# Design review: a minibinder for a MarR-type domain from Actinomycetes

The target is a helix-turn-helix (HTH) MarR-type domain-containing protein from Actinomycetes, and the sequence used may cover only one domain of it. The site is mostly helical, with a short loop beside the target's first helix.

Target sequence: MPEAAEMQHEAEQLALVLSSHGMQKMPARVLATLLFSDQPSVTMAELAATLQASAGSISGSLKMLTSVGLAERVPAPASRREHFRLRDDAWAILFTSQNETIAAMQAAADTGIAATDHTSPAHHRLAQMRDFYTFLMAELPAVLDRWRQQNHQGSKPT

Starting design, a minibinder of 73 residues: SYKKRLYEESLAFFEEAQENGSDEAFKKAVDLQNELFEALADDDDDDDEEDAQLFTKLAQSSMSVLFYGLFRQ

The predicted pose of the binder on its target:
């Protein structure tokens, strides 16, 4: 269908953005396909057909997305097939789960700062990286709390 | 093991990318994580506890790499 093909084209464009910035390719494609889907949930077979990918690659992608909290398995009592969907709060979960990562990046930046010459461009970049993540870690909880409150209020008029 | 070496090597390149701001090290880390993902996704041995632990570590690491990648430029 032309509309479904246009939606999948846009999904592939988003997947390219995600994968060009470090996400594994098939997980990025599965995530984007879930985001653009008109259905409340999809099966592994539907994803494999849409993406023309192996069952193993689709299964691994869904396992990764569910383990990090971006996707969820939906019960299907009338069906033996498992259904999957993007979680409603996926984007907030992605950023909420990064506290350990931010701390690890701050620690790695400190190690690199100590190991580089003060006049080195790498030293400067590492110092800016550390300063940014220090700021982000301090601000992120309040920002996410405001987003969650805005999202609830945005769904229901006052 | 081959999969464990891929994981460990990807972490080393990712650490180098973070410490030195190296785009080359970042791309290498991403390439190794993609290779590890495909190796783990194609493996029919679902009972391997070491592979299950590597997959969990890969999943967590890939979100860290994505977060870094989005903000490195």
């Amino acid at each position: 269908m032309p509309e479904a093909a246009e939606m999948q084209h846009e999904a592939e464009q988003l997947a390219l953005v995600l994968s060009s910035h470090g996400m594994q390719k098939m997980p990025a494609r599965v995530l984007a396909t879930l985001l653009f889907s008109d259905q409340p949930s999809v099966t592994m077979a539907e994803l494999a057909a849409t993406l023309q990918a192996s069952a193993g690659s689709i299964s691994g992608s869904l396992k990764m997305l569910t383990s990090v909290g971006l996707a969820e398995r939906v019960p299907a009592p009338a069906s033996r097939r498992e259904h999957f969907r993007l979680r409603d709060d996926a984007w907030a979960i992605l950023f909420t789960s990064q506290n350990e990562t931010i701390a690890a990046m701050q620690a790695a930046a400190d190690t690199g700062i100590a190991a580089t010459d003060h006049t080195s461009p790498a030293h400067h970049r590492l110092a800016q990286m550390r300063d940014f993540y220090t700021f982000l870690m301090a601000e992120l909880p309040a920002v996410l709390d405001r987003w969650r409150q805005q999202n609830h209020q945005g769904s229901k008029p006052t | 093991s081959y999969k464990k070496r891929l994981y460990e090597e990807s972490l080393a390149f990712f650490e180098e990318a973070q410490e030195n701001g190296s785009d080359e090290a970042f791309k290498k880390a991403v390439d190794l994580q993609n290779e590890l993902f495909e190796a783990l996704a194609d493996d029919d041995d679902d009972d391997d506890e070491e592979d299950a632990q590597l997959f969990t570590k890969l999943a967590q690491s890939s979100m860290s790499v994505l977060f870094y990648g989005l903000f490195r430029q």

All structures and binding effects described here were predicted by computation, not measured in a laboratory. Each mutant was made from the best design so far and compared with it, and substitutions always refer to the binder.

## 1. N34R/F55I

According to the model, N34R/F55I likely diminished binding by a large margin. The binder's N34, in helix 2, had rested against target Q24 and hydrogen-bonded to the backbone of K25. Its F55, in helix 3, had covered target G60, K63 and M64. The mutant could not be placed reliably on the target. Arginine near a lysine and the loss of a broad aromatic ring were both plausible causes, but they were not tested separately.

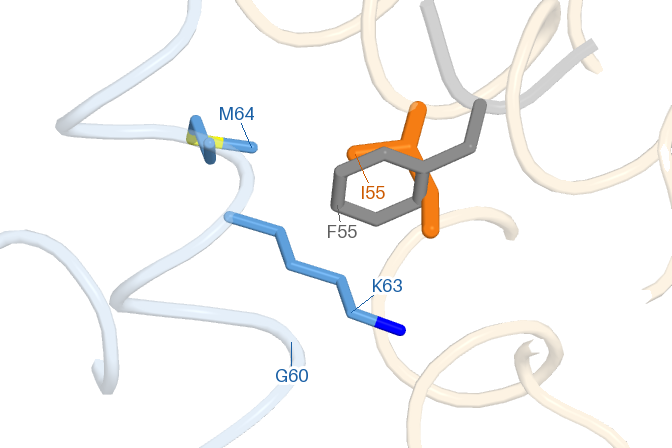
F55I beside target G60, K63 and M64, with the old side chain in gray, the new one in orange and target residues in blue. Only one of the repeated predictions is pictured each time, with dashes for its possible hydrogen bonds; some don't hold up in repeat predictions, and the text doesn't count them.

## 2. F37Y/A59I

The predicted effect of F37Y/A59I was strongly unfavorable for binding. The binder's F37, in helix 2, had nestled among target Q24, P27, G60, S61 and M64, while its A59 met M64 from helix 3. No dependable binding mode emerged. Both substitutions added bulk around the same methionine, so crowding seemed possible, though neither could be blamed alone.

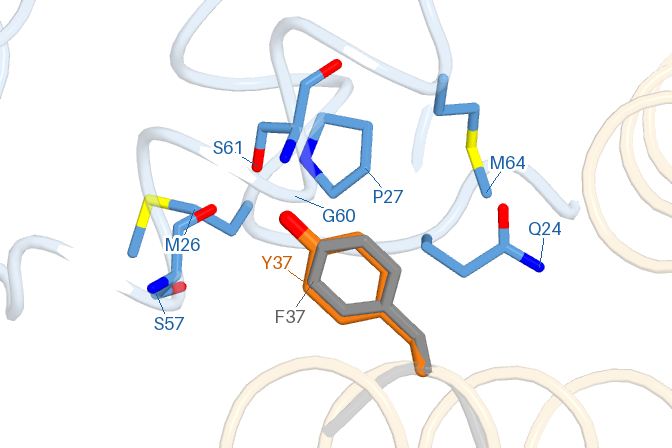
F37Y, laid onto the earlier design's pose, with target Q24, M26, P27, S57, G60, S61 and M64.

## 3. T56E

Against the target, T56E made for an essentially unchanged binder in the model and was not kept. The threonine, in helix 3, had no consistent partner, and the glutamate only grazed target S67. The position appeared too peripheral for the added charge to matter.

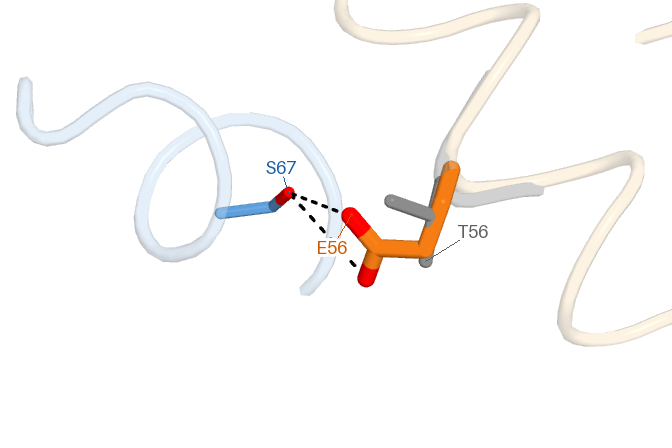
T56E near target S67.

## 4. D46E/F71L

D46E/F71L improved predicted affinity, and this mutant became the best design so far. In the binder's acidic loop, D46 had made no lasting contact, whereas the longer glutamate formed a salt bridge with target K63. At the end of helix 3, F71 had leaned on target F95, while the leucine merely brushed L136. The salt bridge was an appealing explanation, but the gain could only be assigned to the pair.

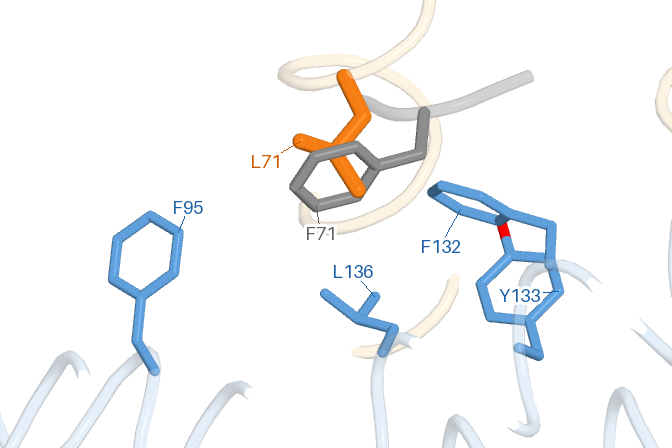
F71L with target F95, F132, Y133 and L136.

## 5. Q60K

From what the model showed, Q60K likely had little effect on binding, so it was not retained. The glutamine in helix 3 had not engaged the target, and the lysine formed a salt bridge with target E100. The binder's F26 and F67 also picked up target G22 and T101, respectively. These additions brought no clear benefit, perhaps because an exposed ion pair competes with water.

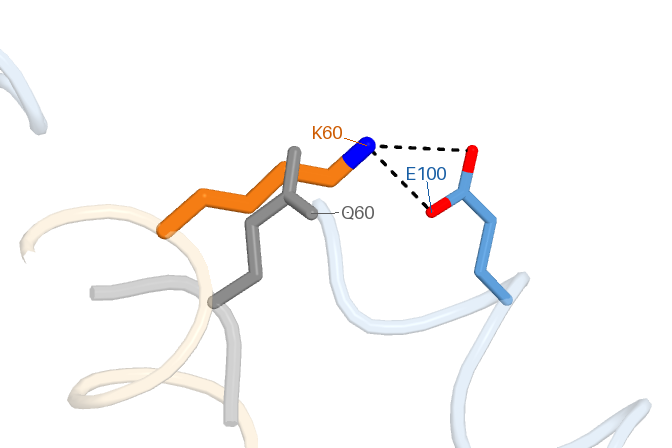
Q60K with target E100.

## 6. F67M

For F67M, the computed effect on binding was unfavorable. The phenylalanine, in helix 3, had reached target F95, Q98, I102 and L136. Methionine kept F95 and Q98 but lost the two aliphatic partners. A flexible, slimmer chain apparently filled this largely hydrophobic patch less well than a rigid ring.

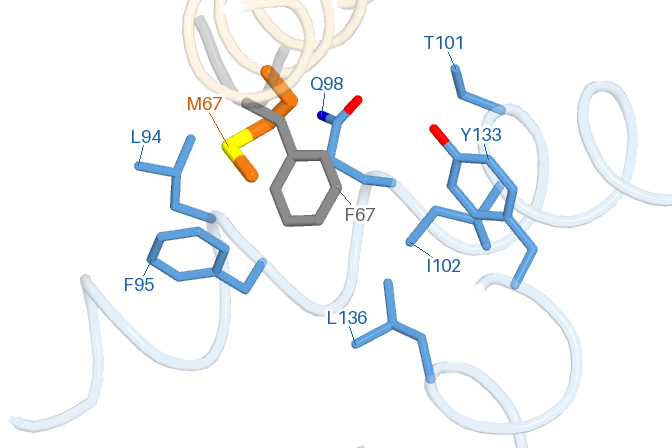
F67M among target L94, F95, Q98, T101, I102, Y133 and L136.

## 7. Q33L

Q33L made for a worse predicted binder. The glutamine, in helix 2, had hydrogen-bonded to target Q24, which leucine could only touch lightly. The neighboring bond from binder N34 to the backbone of target K25 also disappeared. This suggested that the amide helped hold a small polar network together.

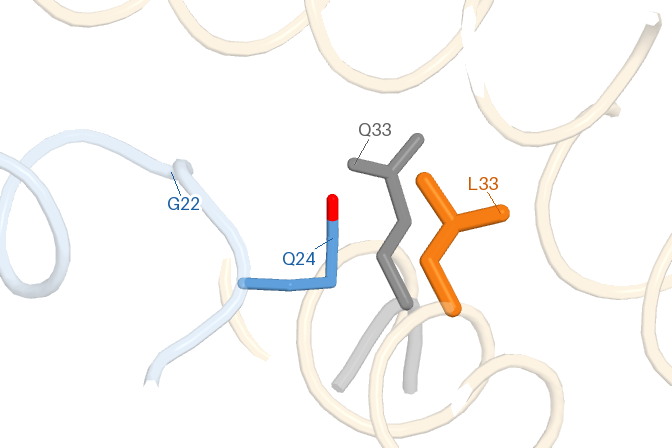
Q33L beside target G22 and Q24.

## 8. S64L

S64L sharply weakened predicted affinity. The serine, in helix 3, had hydrogen-bonded to target T101, and with leucine the model found no convincing placement for the binder. Leucine has no side-chain group able to make that bond, and it may also have been too large for the space.

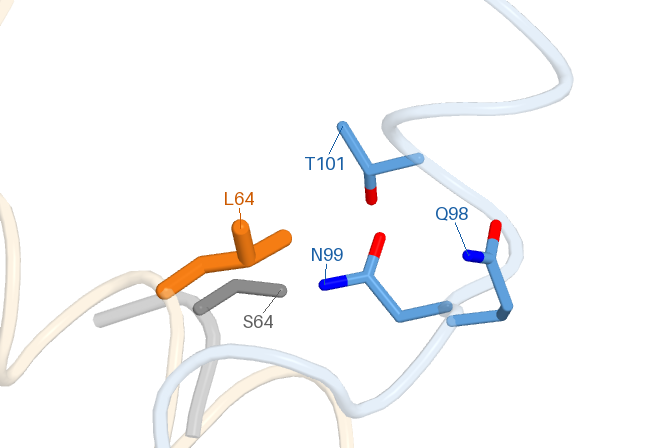
S64L with target Q98, N99 and T101.

## 9. S64D

The model indicated that S64D likely diminished binding. Aspartate gave up the hydrogen bond to target T101 and made only glancing contact with T101 and E100. Binder L66 also lost touch with target L94. A negative charge beside E100 may have been unwelcome, but the results for both replacements pointed more generally to a need for serine's small size and hydroxyl.

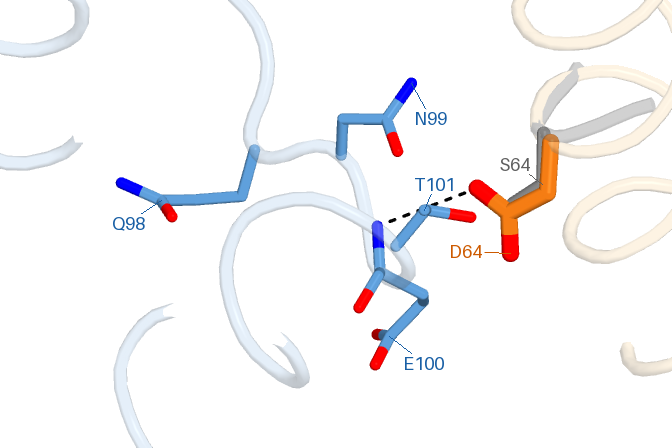
S64D with target Q98, N99, E100 and T101.

## 10. F37M/F67R

The modelled effect of F37M/F67R on binding was heavily unfavorable. The mutant removed the binder's ring against target P27 and M64 as well as its ring against target F95 and I102, and it yielded no trustworthy complex. Burying arginine's charge in a hydrophobic patch would be costly, which fitted the earlier preference for phenylalanine at 67. The share due to F37M remained unknown.

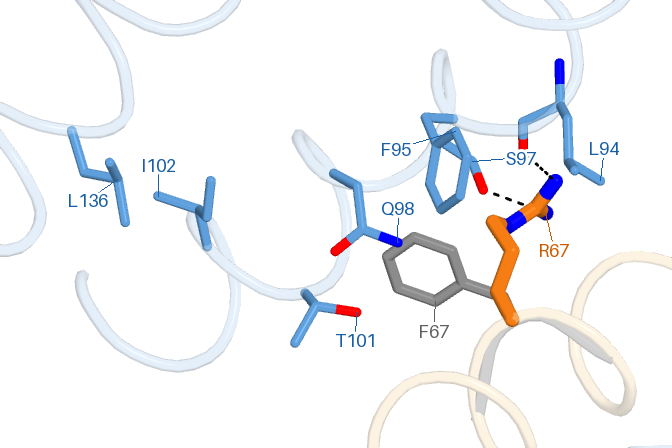
F67R among target L94, F95, S97, Q98, T101, I102 and L136.

## 11. N34E

In the predictions, N34E made for a better binder, and it was carried forward. In the preceding design, the asparagine's only consistent contact was its hydrogen bond to the backbone of target K25. Glutamate preserved that bond and also lay against target Q24 and K25, while binder F67 gained target T101. The extra length probably helped, and a negative charge may have suited the nearby lysine, although no salt bridge was seen.

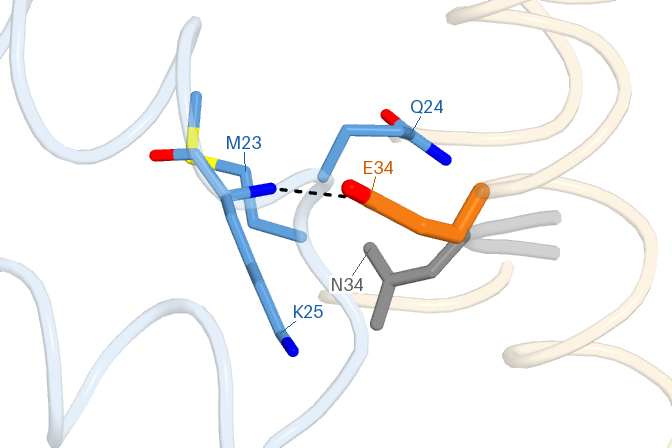
N34E with target M23, Q24 and K25.

## 12. V30L

V30L weakened the expected affinity for the target. Valine and leucine both sat against target G22 from helix 2, so the differences lay elsewhere. Binder E34 lost its contact with target Q24, and binder L66 traded target M23 for G22. The longer side chain may have disturbed the close fit around this loop.

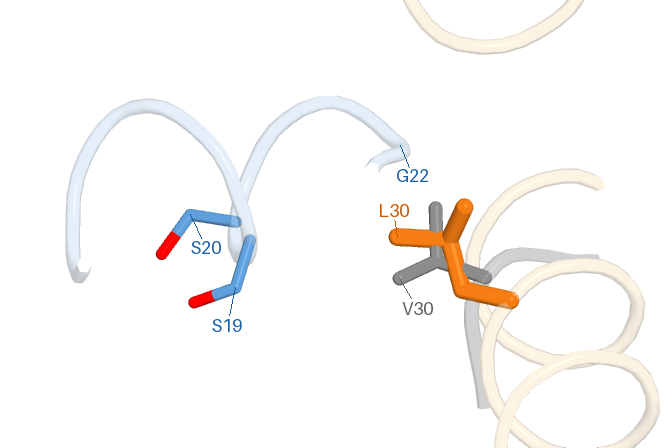
V30L near target S19, S20 and G22.

## 13. Q18L

By the model's account, Q18L likely left binding about where it was, and the glutamine stayed. Both side chains rested on target M105 from helix 1. Leucine might seem the natural partner for methionine, but glutamine's methylene groups apparently served about as well.

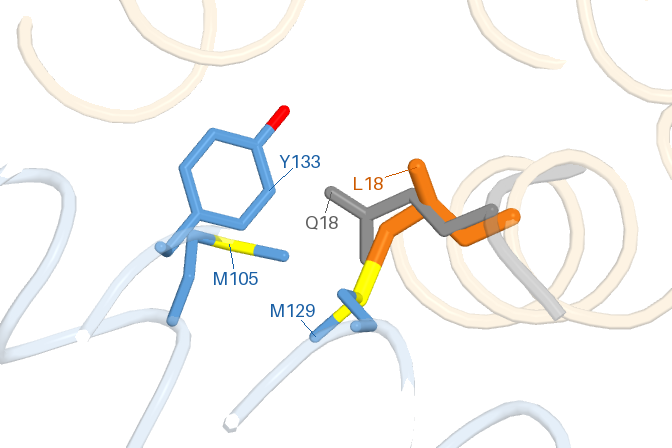
Q18L with target M105, M129 and Y133, the old binder laid onto the new pose.

## 14. A41V

The computed effect of A41V was favorable for binding, making this mutant the best design so far. At the end of helix 2, alanine had only skimmed target G56 and G60. Valine settled against target G56 and S57. Glycine leaves a helix surface open to close approach, and the two extra methyl groups probably filled space that alanine could not.

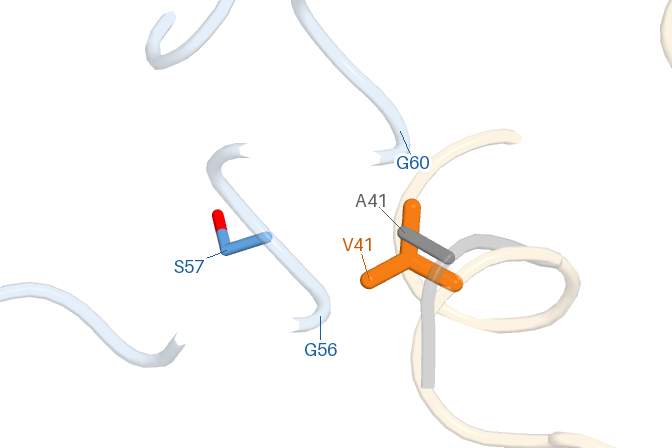
A41V with target G56, S57 and G60.

## 15. L58F

L58F made for a binder predicted to be about as good as before, and it was not adopted. Leucine had contacted target M64 from helix 3, and phenylalanine reached both M64 and Q24. However, binder F37 and A59 each lost M64. The ring seemed to redistribute the packing without improving it.

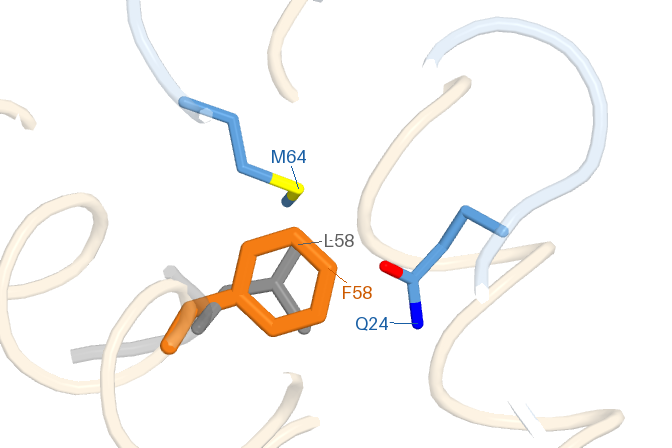
L58F with target Q24 and M64.

## 16. Q33L

Q33L, now in a design carrying E34 and V41, greatly weakened predicted affinity. Once more, a hydrogen bond to target Q24 gave way to a faint contact. This time the binder also shifted on the target, separating its Q18 from target M105 and breaking the bond between its S64 and target T101. Those distant losses suggested that Q33 helped set the orientation of the whole binder.

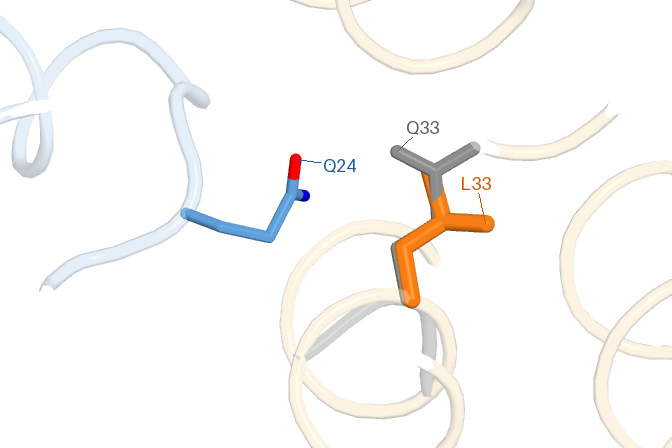
Q33L with target Q24, the old binder laid onto the new pose.

## 17. D44G

In the model, D44G likely made no real difference to binding, and it was left out. Neither residue at this position in the acidic loop held on to the target. Binder L70 gained a contact with target F95, but it was far from the substitution and brought no evident advantage.

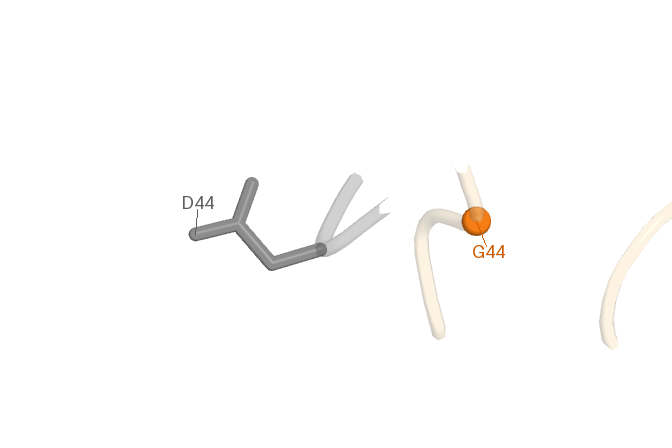
D44G, the old binder laid onto the new pose, with no target residue close enough to be drawn.

## 18. F26V

The predicted effect of F26V was unfavorable for binding. The phenylalanine, early in helix 2, had lain against target H21, and valine fell short of the target. Binder Q33 lost its hydrogen bond to target Q24, and binder V65 lost target G22. A new contact between binder M63 and target M23 did not compensate. The ring probably helped seat the binder along this loop.

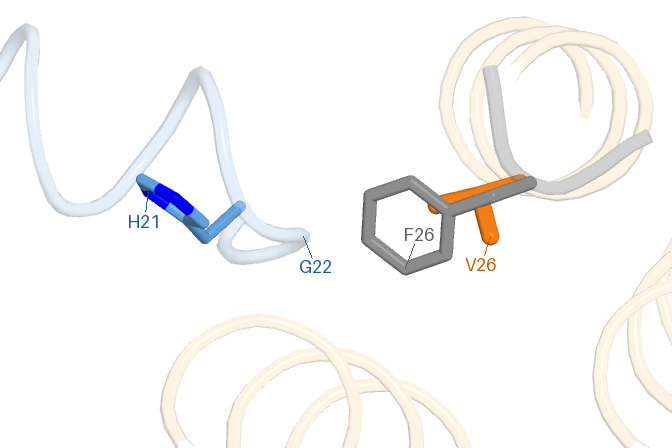
F26V near target H21 and G22.

## The final design

The best design overall was mutant 14, carrying N34E/A41V/D46E/F71L. It was predicted to bind far better than the starting design, with a confidently modelled interface. The salt bridge from binder E46 to target K63 was not among its consistent contacts, so the benefit of D46E/F71L remained unexplained.

Final sequence: SYKKRLYEESLAFFEEAQENGSDEAFKKAVDLQEELFEALVDDDDEDDEEDAQLFTKLAQSSMSVLFYGLLRQ

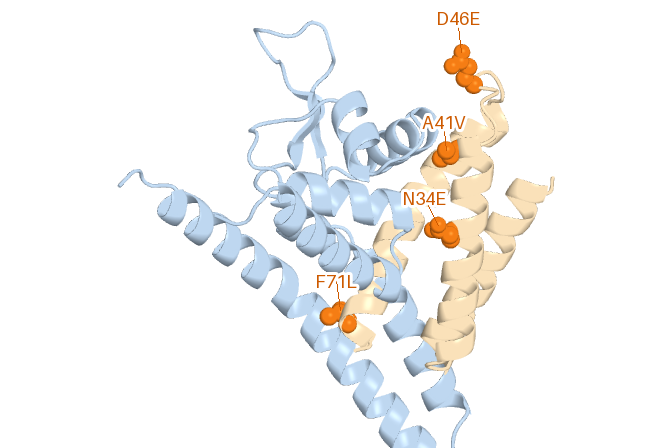
The whole final complex, with the target in pale blue, the binder in pale orange and the side chains that differ from the start as orange spheres.

## What the predictions favored

Around target H21 to K25, the predictions favored a closely fitted mix of side chains on binder helix 2. That meant an aromatic ring at 26, a compact valine at 30, a hydrogen-bonding glutamine at 33 and a glutamate at 34. Binder S62 supplied another hydrogen bond to target Q24, though it was never varied.

From target G56 to M64, the preferred surface was hydrophobic, with valine at binder position 41 and F37, F55, L58 and A59 gathered around target M64. F37, F55 and A59 were changed only in pairs of substitutions, so their individual requirements stayed uncertain. From target F95 to I102, the model preferred phenylalanine at binder position 67 and a small hydroxyl at 64.

The changes to avoid were replacing the rings at 26 or 67 with smaller or flexible chains, lengthening 30, and giving up the hydrogen bonds at 33 or 64. Added charge at 56 or 60, leucine at 18, a ring at 58 and glycine at 44 offered no clear predicted gain. The single substitutions that the predictions favored modestly extended a side chain already at the interface while leaving the hydrogen bonds intact.